Q: What is the target?

A: It is the ribonuclease VapC from an unclassified Curtobacterium, or possibly one domain of it.

Q: The target sequence is MITLDANVMIARFDHHDASHERAVDVLDHHEWEEYLTSAVTLAEALVHPARISAVTKALRDLESLNILVVPVEDDDPVGIAALCARHQLQTPDAVVLHTAITTSDALVTFDTRLARAARAAGFPVIERAPGEPDWGPLIAA

The starting design, a 77-residue minibinder, is GLSKKERIERFLKSISKFNLRQFQKYLKAKGSRVKLVEKDGEFYVDEDDFDEAMREFEKFKEVWKRWKKSKFGPYVQ

Computed backbone of the complex, before any changes:
């Protein structure tokens, strides 16, 4: 399971985003992982679509990835606040990091400050595709 | 029901082109007889190879999963 940040979801479906190819690459490398995001993170990703009356299209695009949307529960705020305080995160970043820590094996983000915070918290972060395997040695092993 | 040709098309379309290229490289490195061919950005496999291709694809996914663990370590569990 991997948790997706808003910038990853935005870049995946916007061909003009500077990180579009990076988002395609990283998600192709993780094609068979289960994808999660926070409801708050999804809301972040939908702000621009909402401004241009394109929310229905954006939701259809995101539905094609089968992303599980995780609600914020009543026992989540303490952990979220701790991440804000310890890593100087704004609330949206702390929410997605908390979702990743509590539900997933890694966080996917293109935000270098959030990625640094995840590493400081001891949590795995994926910022880009890891390259291609050399299949010969892998098959022999 | 679907013809074998239609089943092959559905299988190939369900997989990203990136992962089909990785699967092709895997098949070559393994010395598999399965011919996965790319023409004009689309992938094809012979009907006679399809059952073997499906079996090899399941093995490829397991090797792929093992490689990802080696890149992210045990904490990706």
């Amino acid at each position: 399971m991997i948790t997706l940040d808003a910038n990853v979801m935005i870049a995946r479906f916007d061909h003009h985003d500077a990180s579009h190819e990076r988002a395609v690459d990283v998600l192709d490398h993780h094609e068979w992982e289960e994808y999660l995001t926070s409801a708050v993170t999804l809301a972040e990703a939908l702000v621009h679509p909402a401004r241009i009356s394109a929310v229905t299209k954006a939701l259809r695009d995101l539905e094609s990835l089968n992303i599980l949307v995780v609600p914020v529960e009543d026992d989540d705020p303490v952990g979220i606040a701790a991440l804000c305080a310890r890593h100087q995160l704004q609330t949206p970043d702390a929410v997605v990091l908390h979702t990743a820590i509590t539900t997933s094996d890694a966080l996917v983000t293109f935000d270098t400050r959030l990625a640094r915070a995840a590493r400081a918290a001891g949590f795995p972060v994926i910022e880009r595709a890891p390259g291609e395997p050399d299949w010969g040695p892998l098959i022999a092993a | 029901g679907l013809s074998k040709k239609e089943r092959i098309e559905r299988f190939l379309k369900s997989i990203s082109k990136f992962n089909l290229r990785q699967f092709q490289k895997y098949l070559k490195a393994k010395g598999s007889r399965v011919k996965l061919v790319e023409k004009d950005g689309e992938f094809y496999v012979d009907e006679d190879d399809f059952d073997e291709a499906m079996r090899e694809f399941e093995k490829f996914k397991e090797v792929w999963k093992r490689w990802k663990k080696s890149k992210f370590g045990p904490y990706v569990q």

Where does it sit?

A: Its second and third helices and a nearby loop cover two stretches of the target. One runs from acidic Asp28 to Trp32, and the other, near the C-terminus, includes Pro130, Glu132 and Trp135. All structures and binding changes here are computational predictions, not observations.

Q: What does glutamine in place of the binder's Lys25 do?

A: It ranks about level with the parent, the best design so far, and is not kept. In helix 2, the lysine forms a salt bridge with target Glu132, while glutamine only grazes Glu132 and Trp135. The bridge seems dispensable.

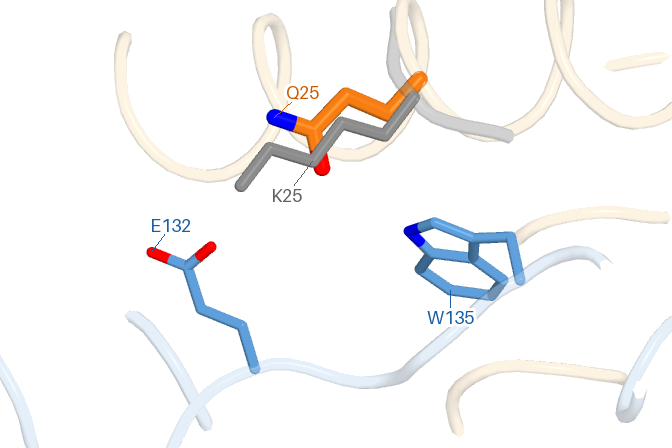
Glutamine in place of Lys25 near Glu132 and Trp135, with the old side chain gray, the new one orange and target residues blue. These views use one predicted model apiece and draw its polar contacts as dashes; the description keeps to bonds found in a majority of the models.

Q: What about phenylalanine in place of Ile15, together with asparagine in place of Pro74?

A: The pair is predicted to boost binding and becomes the parent. In the loop, isoleucine hardly reaches target Glu31, whereas phenylalanine rests against Trp32, a natural aromatic partner. Neither residue at position 74 in helix 3 keeps a target contact. Binder Asn19 also gains packing against Glu31, and binder Tyr75 against Ile126 and Pro130. This mutant alone cannot apportion the credit.

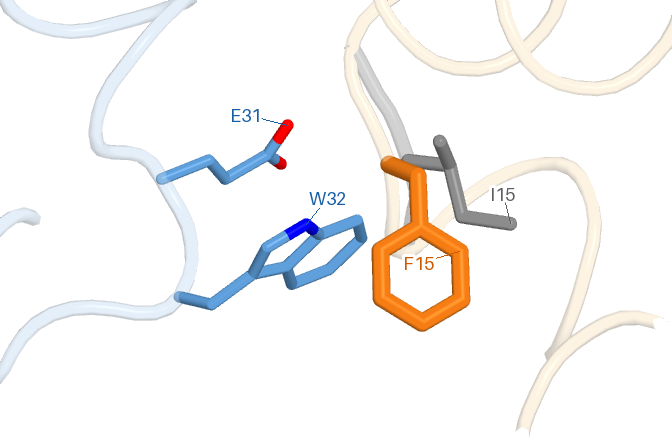
Phenylalanine in place of Ile15, beside target Glu31 and Trp32.

Q: And glutamate in place of Phe72, in helix 3?

A: No real change is predicted, so the parent stays. The ring's contact with target Ile126 goes, glutamate finds no steady partner, and binder Trp64 leaves target His29. Apparently the ring contributes little.

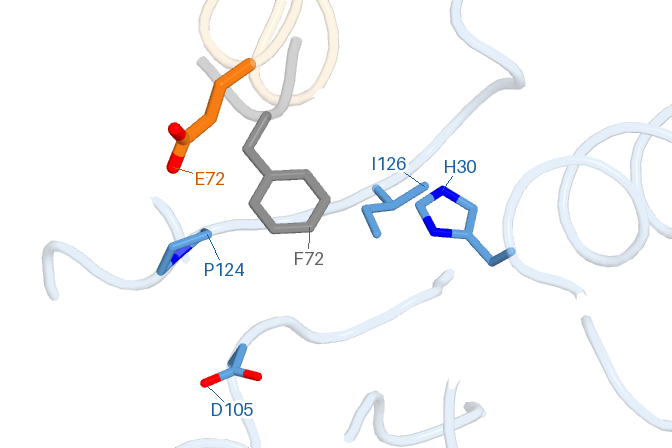
Glutamate in place of Phe72, with target His30, Pro124 and Ile126.

Q: How does leucine in place of Asn19, in helix 2, fare?

A: It ranks much the same and is set aside. Asparagine hydrogen-bonds to the target's Asp28 backbone and Glu31. Leucine cannot, but it still lies against Glu31 and Trp32, and binder Lys68 gains a hydrogen bond to target His30, perhaps compensating.

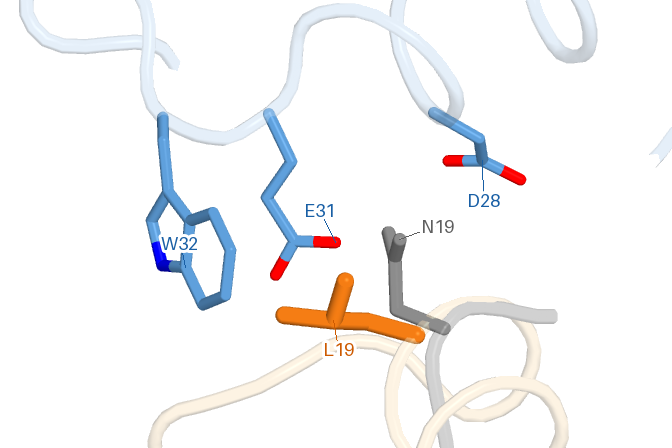
Leucine in place of Asn19, near target Asp28, Glu31 and Trp32.

Q: Suppose isoleucine goes back in place of Phe15?

A: That is expected to hurt, so phenylalanine stays. Isoleucine only brushes target Glu31 and Trp32, and binder Tyr75 loses target Pro130. Since Asn74 is still present, this isolates a benefit from Phe15, probably its reach to Trp32.

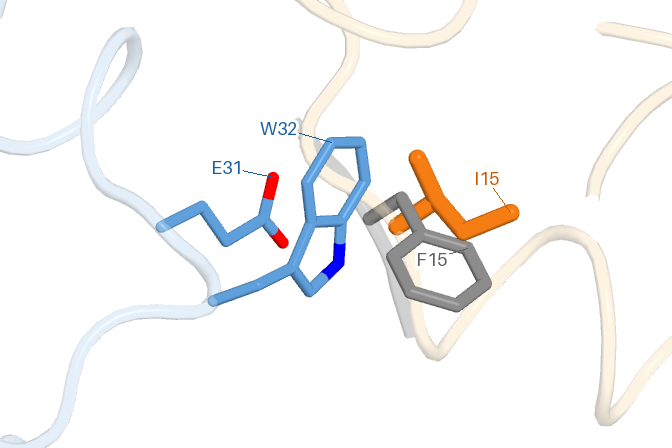
Isoleucine in place of Phe15, beside target Glu31 and Trp32.

Q: What happens with tyrosine in place of Asn19?

A: It ranks far worse and is dropped. The mutant has no reliable placement on the target, so its contacts cannot be read. The rigid ring may be too bulky where asparagine fits among target Asp28, Glu31 and Trp32.

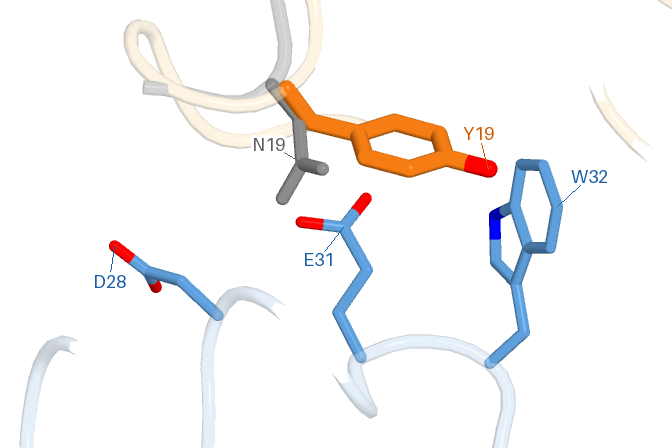
Tyrosine in place of Asn19, with target Asp28, Glu31 and Trp32.

Q: And leucine in place of Ala29, also in helix 2?

A: A large loss is predicted, and alanine stays. Its methyl group sits against target Trp135, and with leucine the complex cannot be modelled confidently. There may be no room for more.

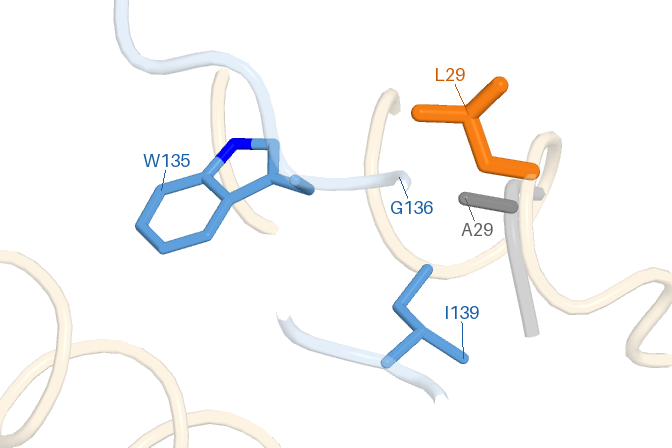
Leucine in place of Ala29, near target Trp135, Gly136 and Ile139.

Q: What about leucine in place of Lys68, in helix 3?

A: This is expected to help, and the mutant becomes the parent. Lysine's hydrogen bond to the backbone of target His29 gives way to leucine nestling against His29 and His30. Covering these rings with a nonpolar group may be worth more than the bond.

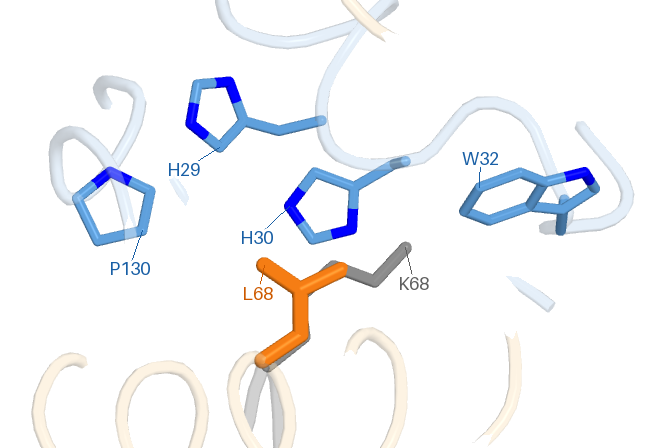
Leucine in place of Lys68, among target His29, His30, Trp32 and Pro130.

Q: How does glutamate in place of Phe72 do on this parent?

A: Here it ranks better and is carried forward. Phenylalanine leans on target Pro124 and Ile126; glutamate instead hydrogen-bonds to His30 and touches Pro130. Binder Leu68 also reaches Pro130, though binder Trp64 loses target Trp32. The same mutation was neutral beside Lys68, so its value seems to depend on its neighbor.

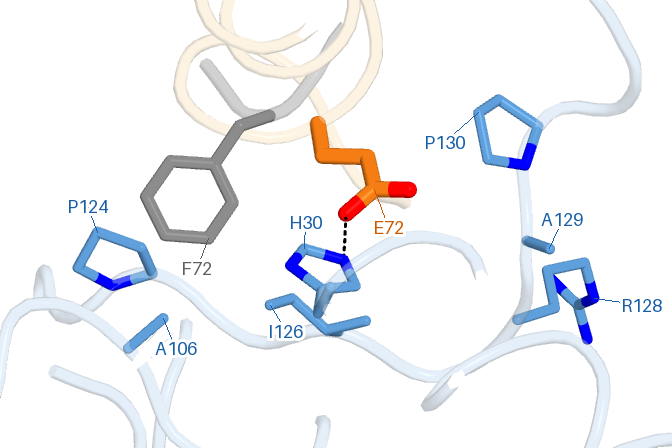
Glutamate in place of Phe72, with target His30, Pro124, Ile126 and Pro130.

Q: And glutamate in place of the adjacent Lys71?

A: It gives a predicted gain and joins the parent. Lysine lies against target Pro130, which glutamate scarcely touches, while binder Trp64 regains target Trp32. Any benefit may be indirect, since the new side chain's own contacts do not explain it.

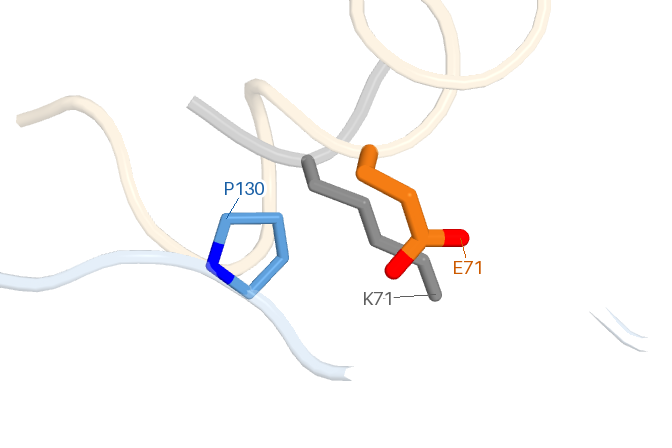
Glutamate in place of Lys71, near target Pro130.

Q: What does lysine in place of Asn19 do?

A: Predicted binding is essentially unchanged, and asparagine stays. Lysine keeps the hydrogen bond to the target's Asp28 backbone, adds one to the His29 backbone and forms a salt bridge with Glu31. The charge suits this acidic patch but seems only to replace what asparagine supplies.

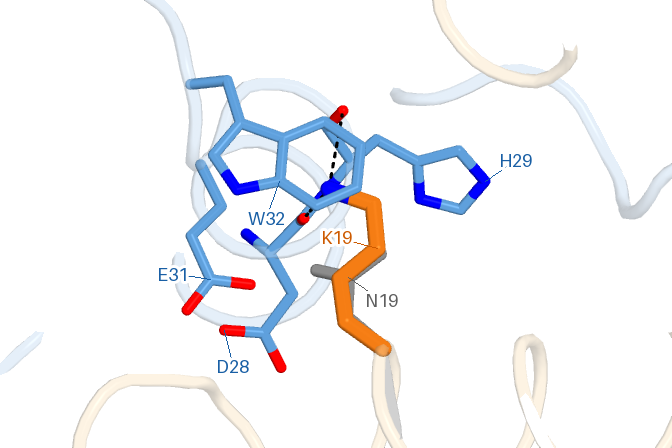
Lysine in place of Asn19, near target Asp28, His29, Glu31 and Trp32.

Q: What about asparagine in place of Phe18, in helix 2?

A: It is predicted to diminish binding sharply and is rejected. The ring spans target Asp28, His29 and Glu132, while asparagine merely skims Asp28 and His29. Binder Gln22 loses Glu132, and binder Tyr75 loses its hydrogen bond to His30 while gaining Ala106. A broad side chain seems needed to bridge the site's two stretches.

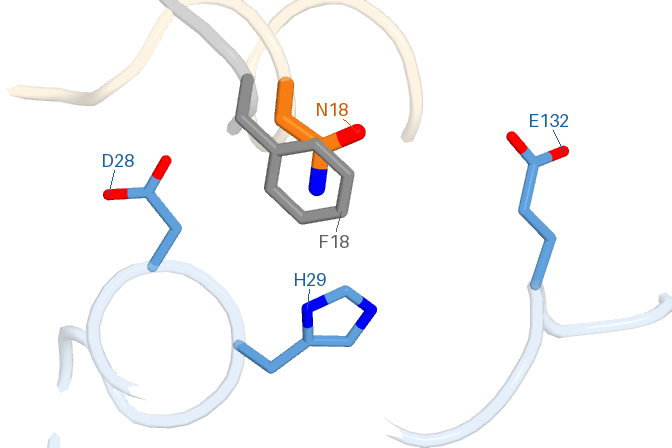
Asparagine in place of Phe18, facing target Asp28, His29 and Glu132.

Q: And glutamate in place of Ser16, in the loop?

A: The mutant ranks worse, so serine stays. Serine hydrogen-bonds to target Glu31 through both backbone and side chain. Glutamate keeps only the backbone bond and brings negative charge close to Asp28 and Glu31, which probably repel it.

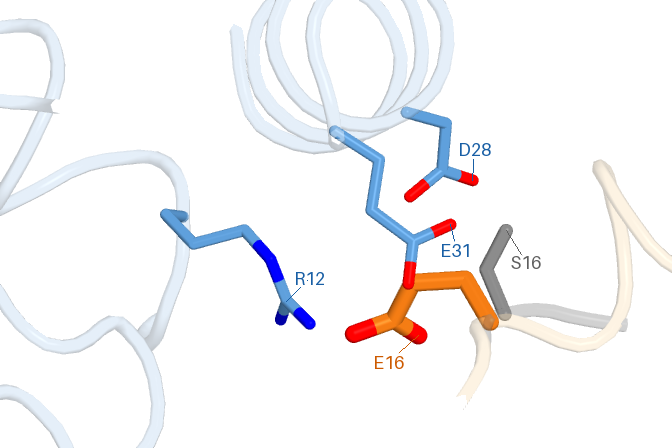
Glutamate in place of Ser16, near target Arg12, Asp28 and Glu31.

Q: How does leucine in place of Lys59, in helix 3, fare?

A: It is expected to hurt badly and is not kept. Neither side chain has a steady target contact, yet binder Leu68 loses target Pro130 and binder Tyr75 loses target His30. Local contacts offer no explanation; the helix may shift.

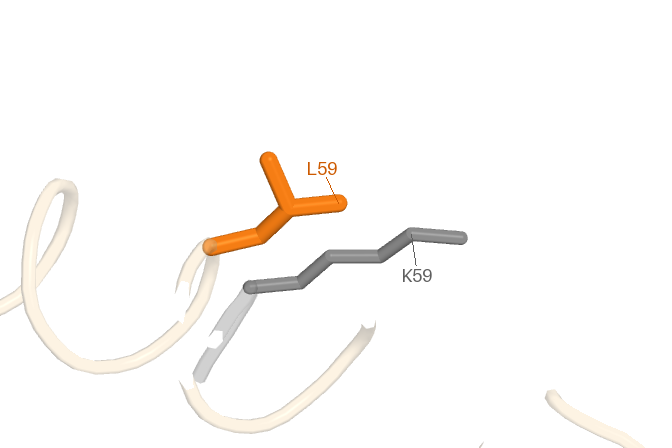
Leucine in place of Lys59, with no target residue close enough to draw.

Q: What about tryptophan in place of Gln77, at the binder's C-terminus?

A: The prediction is a large loss, so glutamine remains. It rests on target Arg119 and makes a backbone-to-backbone hydrogen bond with Val125. Tryptophan trades these for packing against Pro124, and binder Tyr75 no longer bonds to His30. The large ring probably pulls the tail out of position.

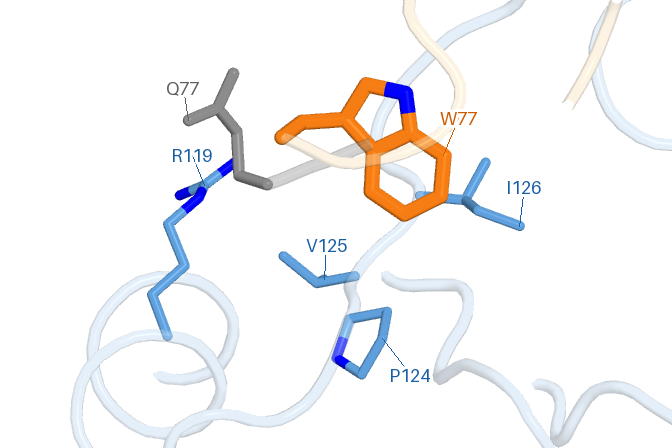
Tryptophan in place of Gln77, with target Arg119, Pro124, Val125 and Ile126.

Q: What does tyrosine in place of Asn19 do on the present parent?

A: Again it ranks far worse and is discarded. It lies against target Glu31 and Trp32 without asparagine's hydrogen bonds. Leucine lacked those too at no evident cost, so ring size or shape is the likelier problem.

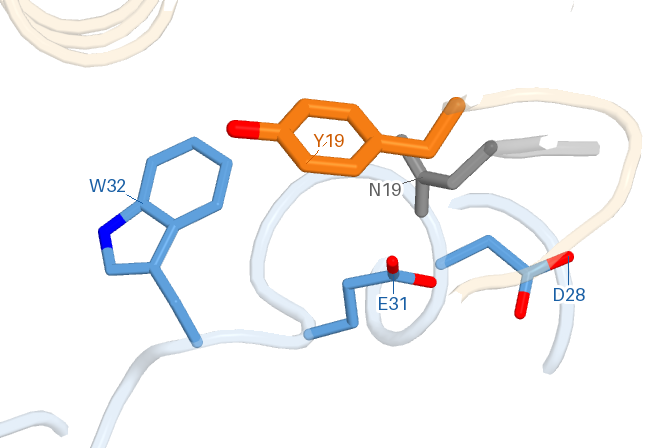
Tyrosine in place of Asn19, beside target Asp28, Glu31 and Trp32.

Q: And glutamine in place of Lys30, in helix 2?

A: That is predicted to diminish binding greatly, and lysine stays. Both touch target Ile139, so the local contact does not account for it. Farther off, binder Tyr75 loses target His30 and Ile126, while binder Glu72 settles against His30.

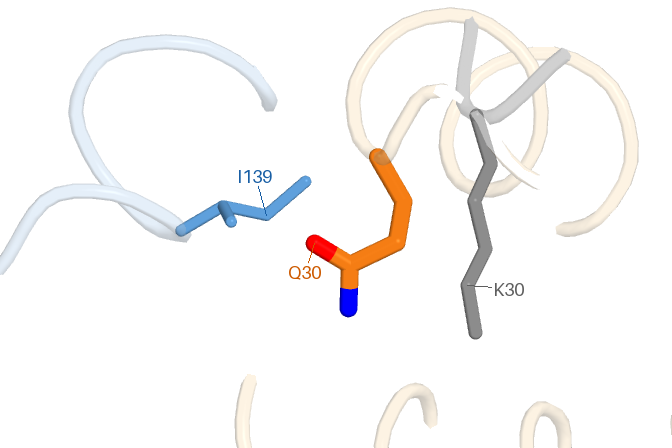
Glutamine in place of Lys30, next to target Ile139.

Q: What about asparagine in place of Phe18, with lysine in place of Asn19?

A: Together they are expected to hurt, and the parent stands. Asn18 hydrogen-bonds to target Asp28 and Lys19 forms a salt bridge with Glu31, but the ring's broad packing is gone. Binder Phe15 and Ser16 lose Glu31, with Ser16 turning to Asp28. The single mutants point to removing Phe18 as the cause, with lysine perhaps softening the loss.

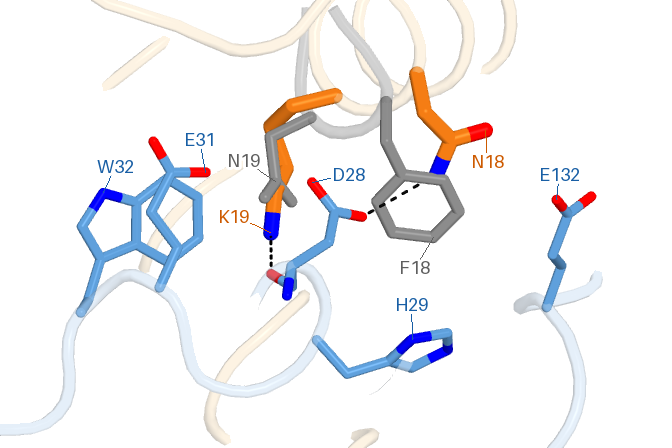
Asparagine in place of Phe18 and lysine in place of Asn19, with target Asp28, His29, Glu31, Trp32 and Glu132.

Q: And tyrosine in place of Phe15?

A: It brings a predicted loss and is not adopted. Tyrosine still meets target Trp32 but not Glu31. Binder Leu68 also loses target His29 and Pro130, and binder Gln22 its packing on Glu132. The added hydroxyl may disturb how the binder sits.

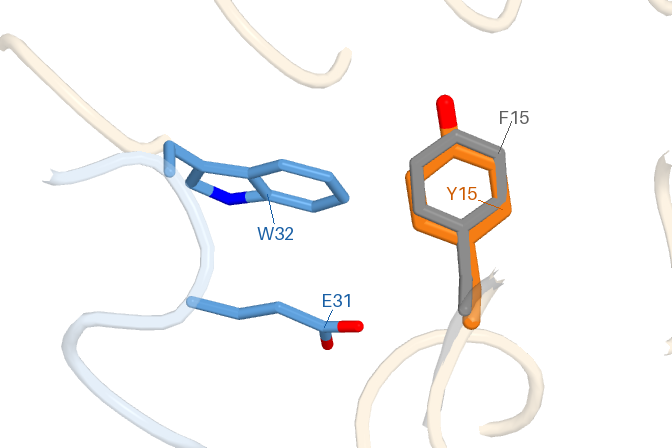
Tyrosine in place of Phe15, beside target Glu31 and Trp32.

Q: Which design is best overall?

A: The one carrying Phe15, Leu68, Glu71, Glu72 and Asn74, which ranks far better than the start and has a confidently predicted interface. Its sequence is GLSKKERIERFLKSFSKFNLRQFQKYLKAKGSRVKLVEKDGEFYVDEDDFDEAMREFEKFKEVWKRWLKSEEGNYVQ

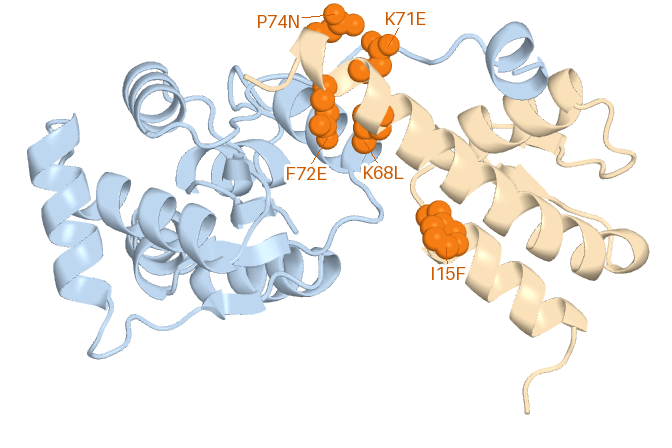
The whole final complex, with the target pale blue, the binder pale orange and side chains that differ from the start as orange spheres.

Q: What does this target want from a binder?

A: The predictions favor phenylalanine at binder position 15 against target Trp32, phenylalanine at 18 across Asp28, His29 and Glu132, and leucine at 68 over His29 and His30. They favor small residues in Ser16, bonded to target Glu31, and Ala29, against target Trp135. Position 19 accepts asparagine, leucine or lysine. Glutamates at 72 and 71 help once Leu68 is present, though neither holds a steady target contact in the final model.

Binder Tyr26, Phe60, Trp64 and Trp67, never varied, supply aromatic packing around target Pro133 and Trp135. Binder Tyr75 and Gln77 appear to secure the tail, and several large predicted losses break Tyr75's hydrogen bond to target His30.

The predictions disfavor negative charge at binder position 16, tyrosine at 15 or 19, added bulk at 29 or 77, and asparagine at 18. They also favor keeping Lys30 and Lys59, for reasons the contacts leave unclear.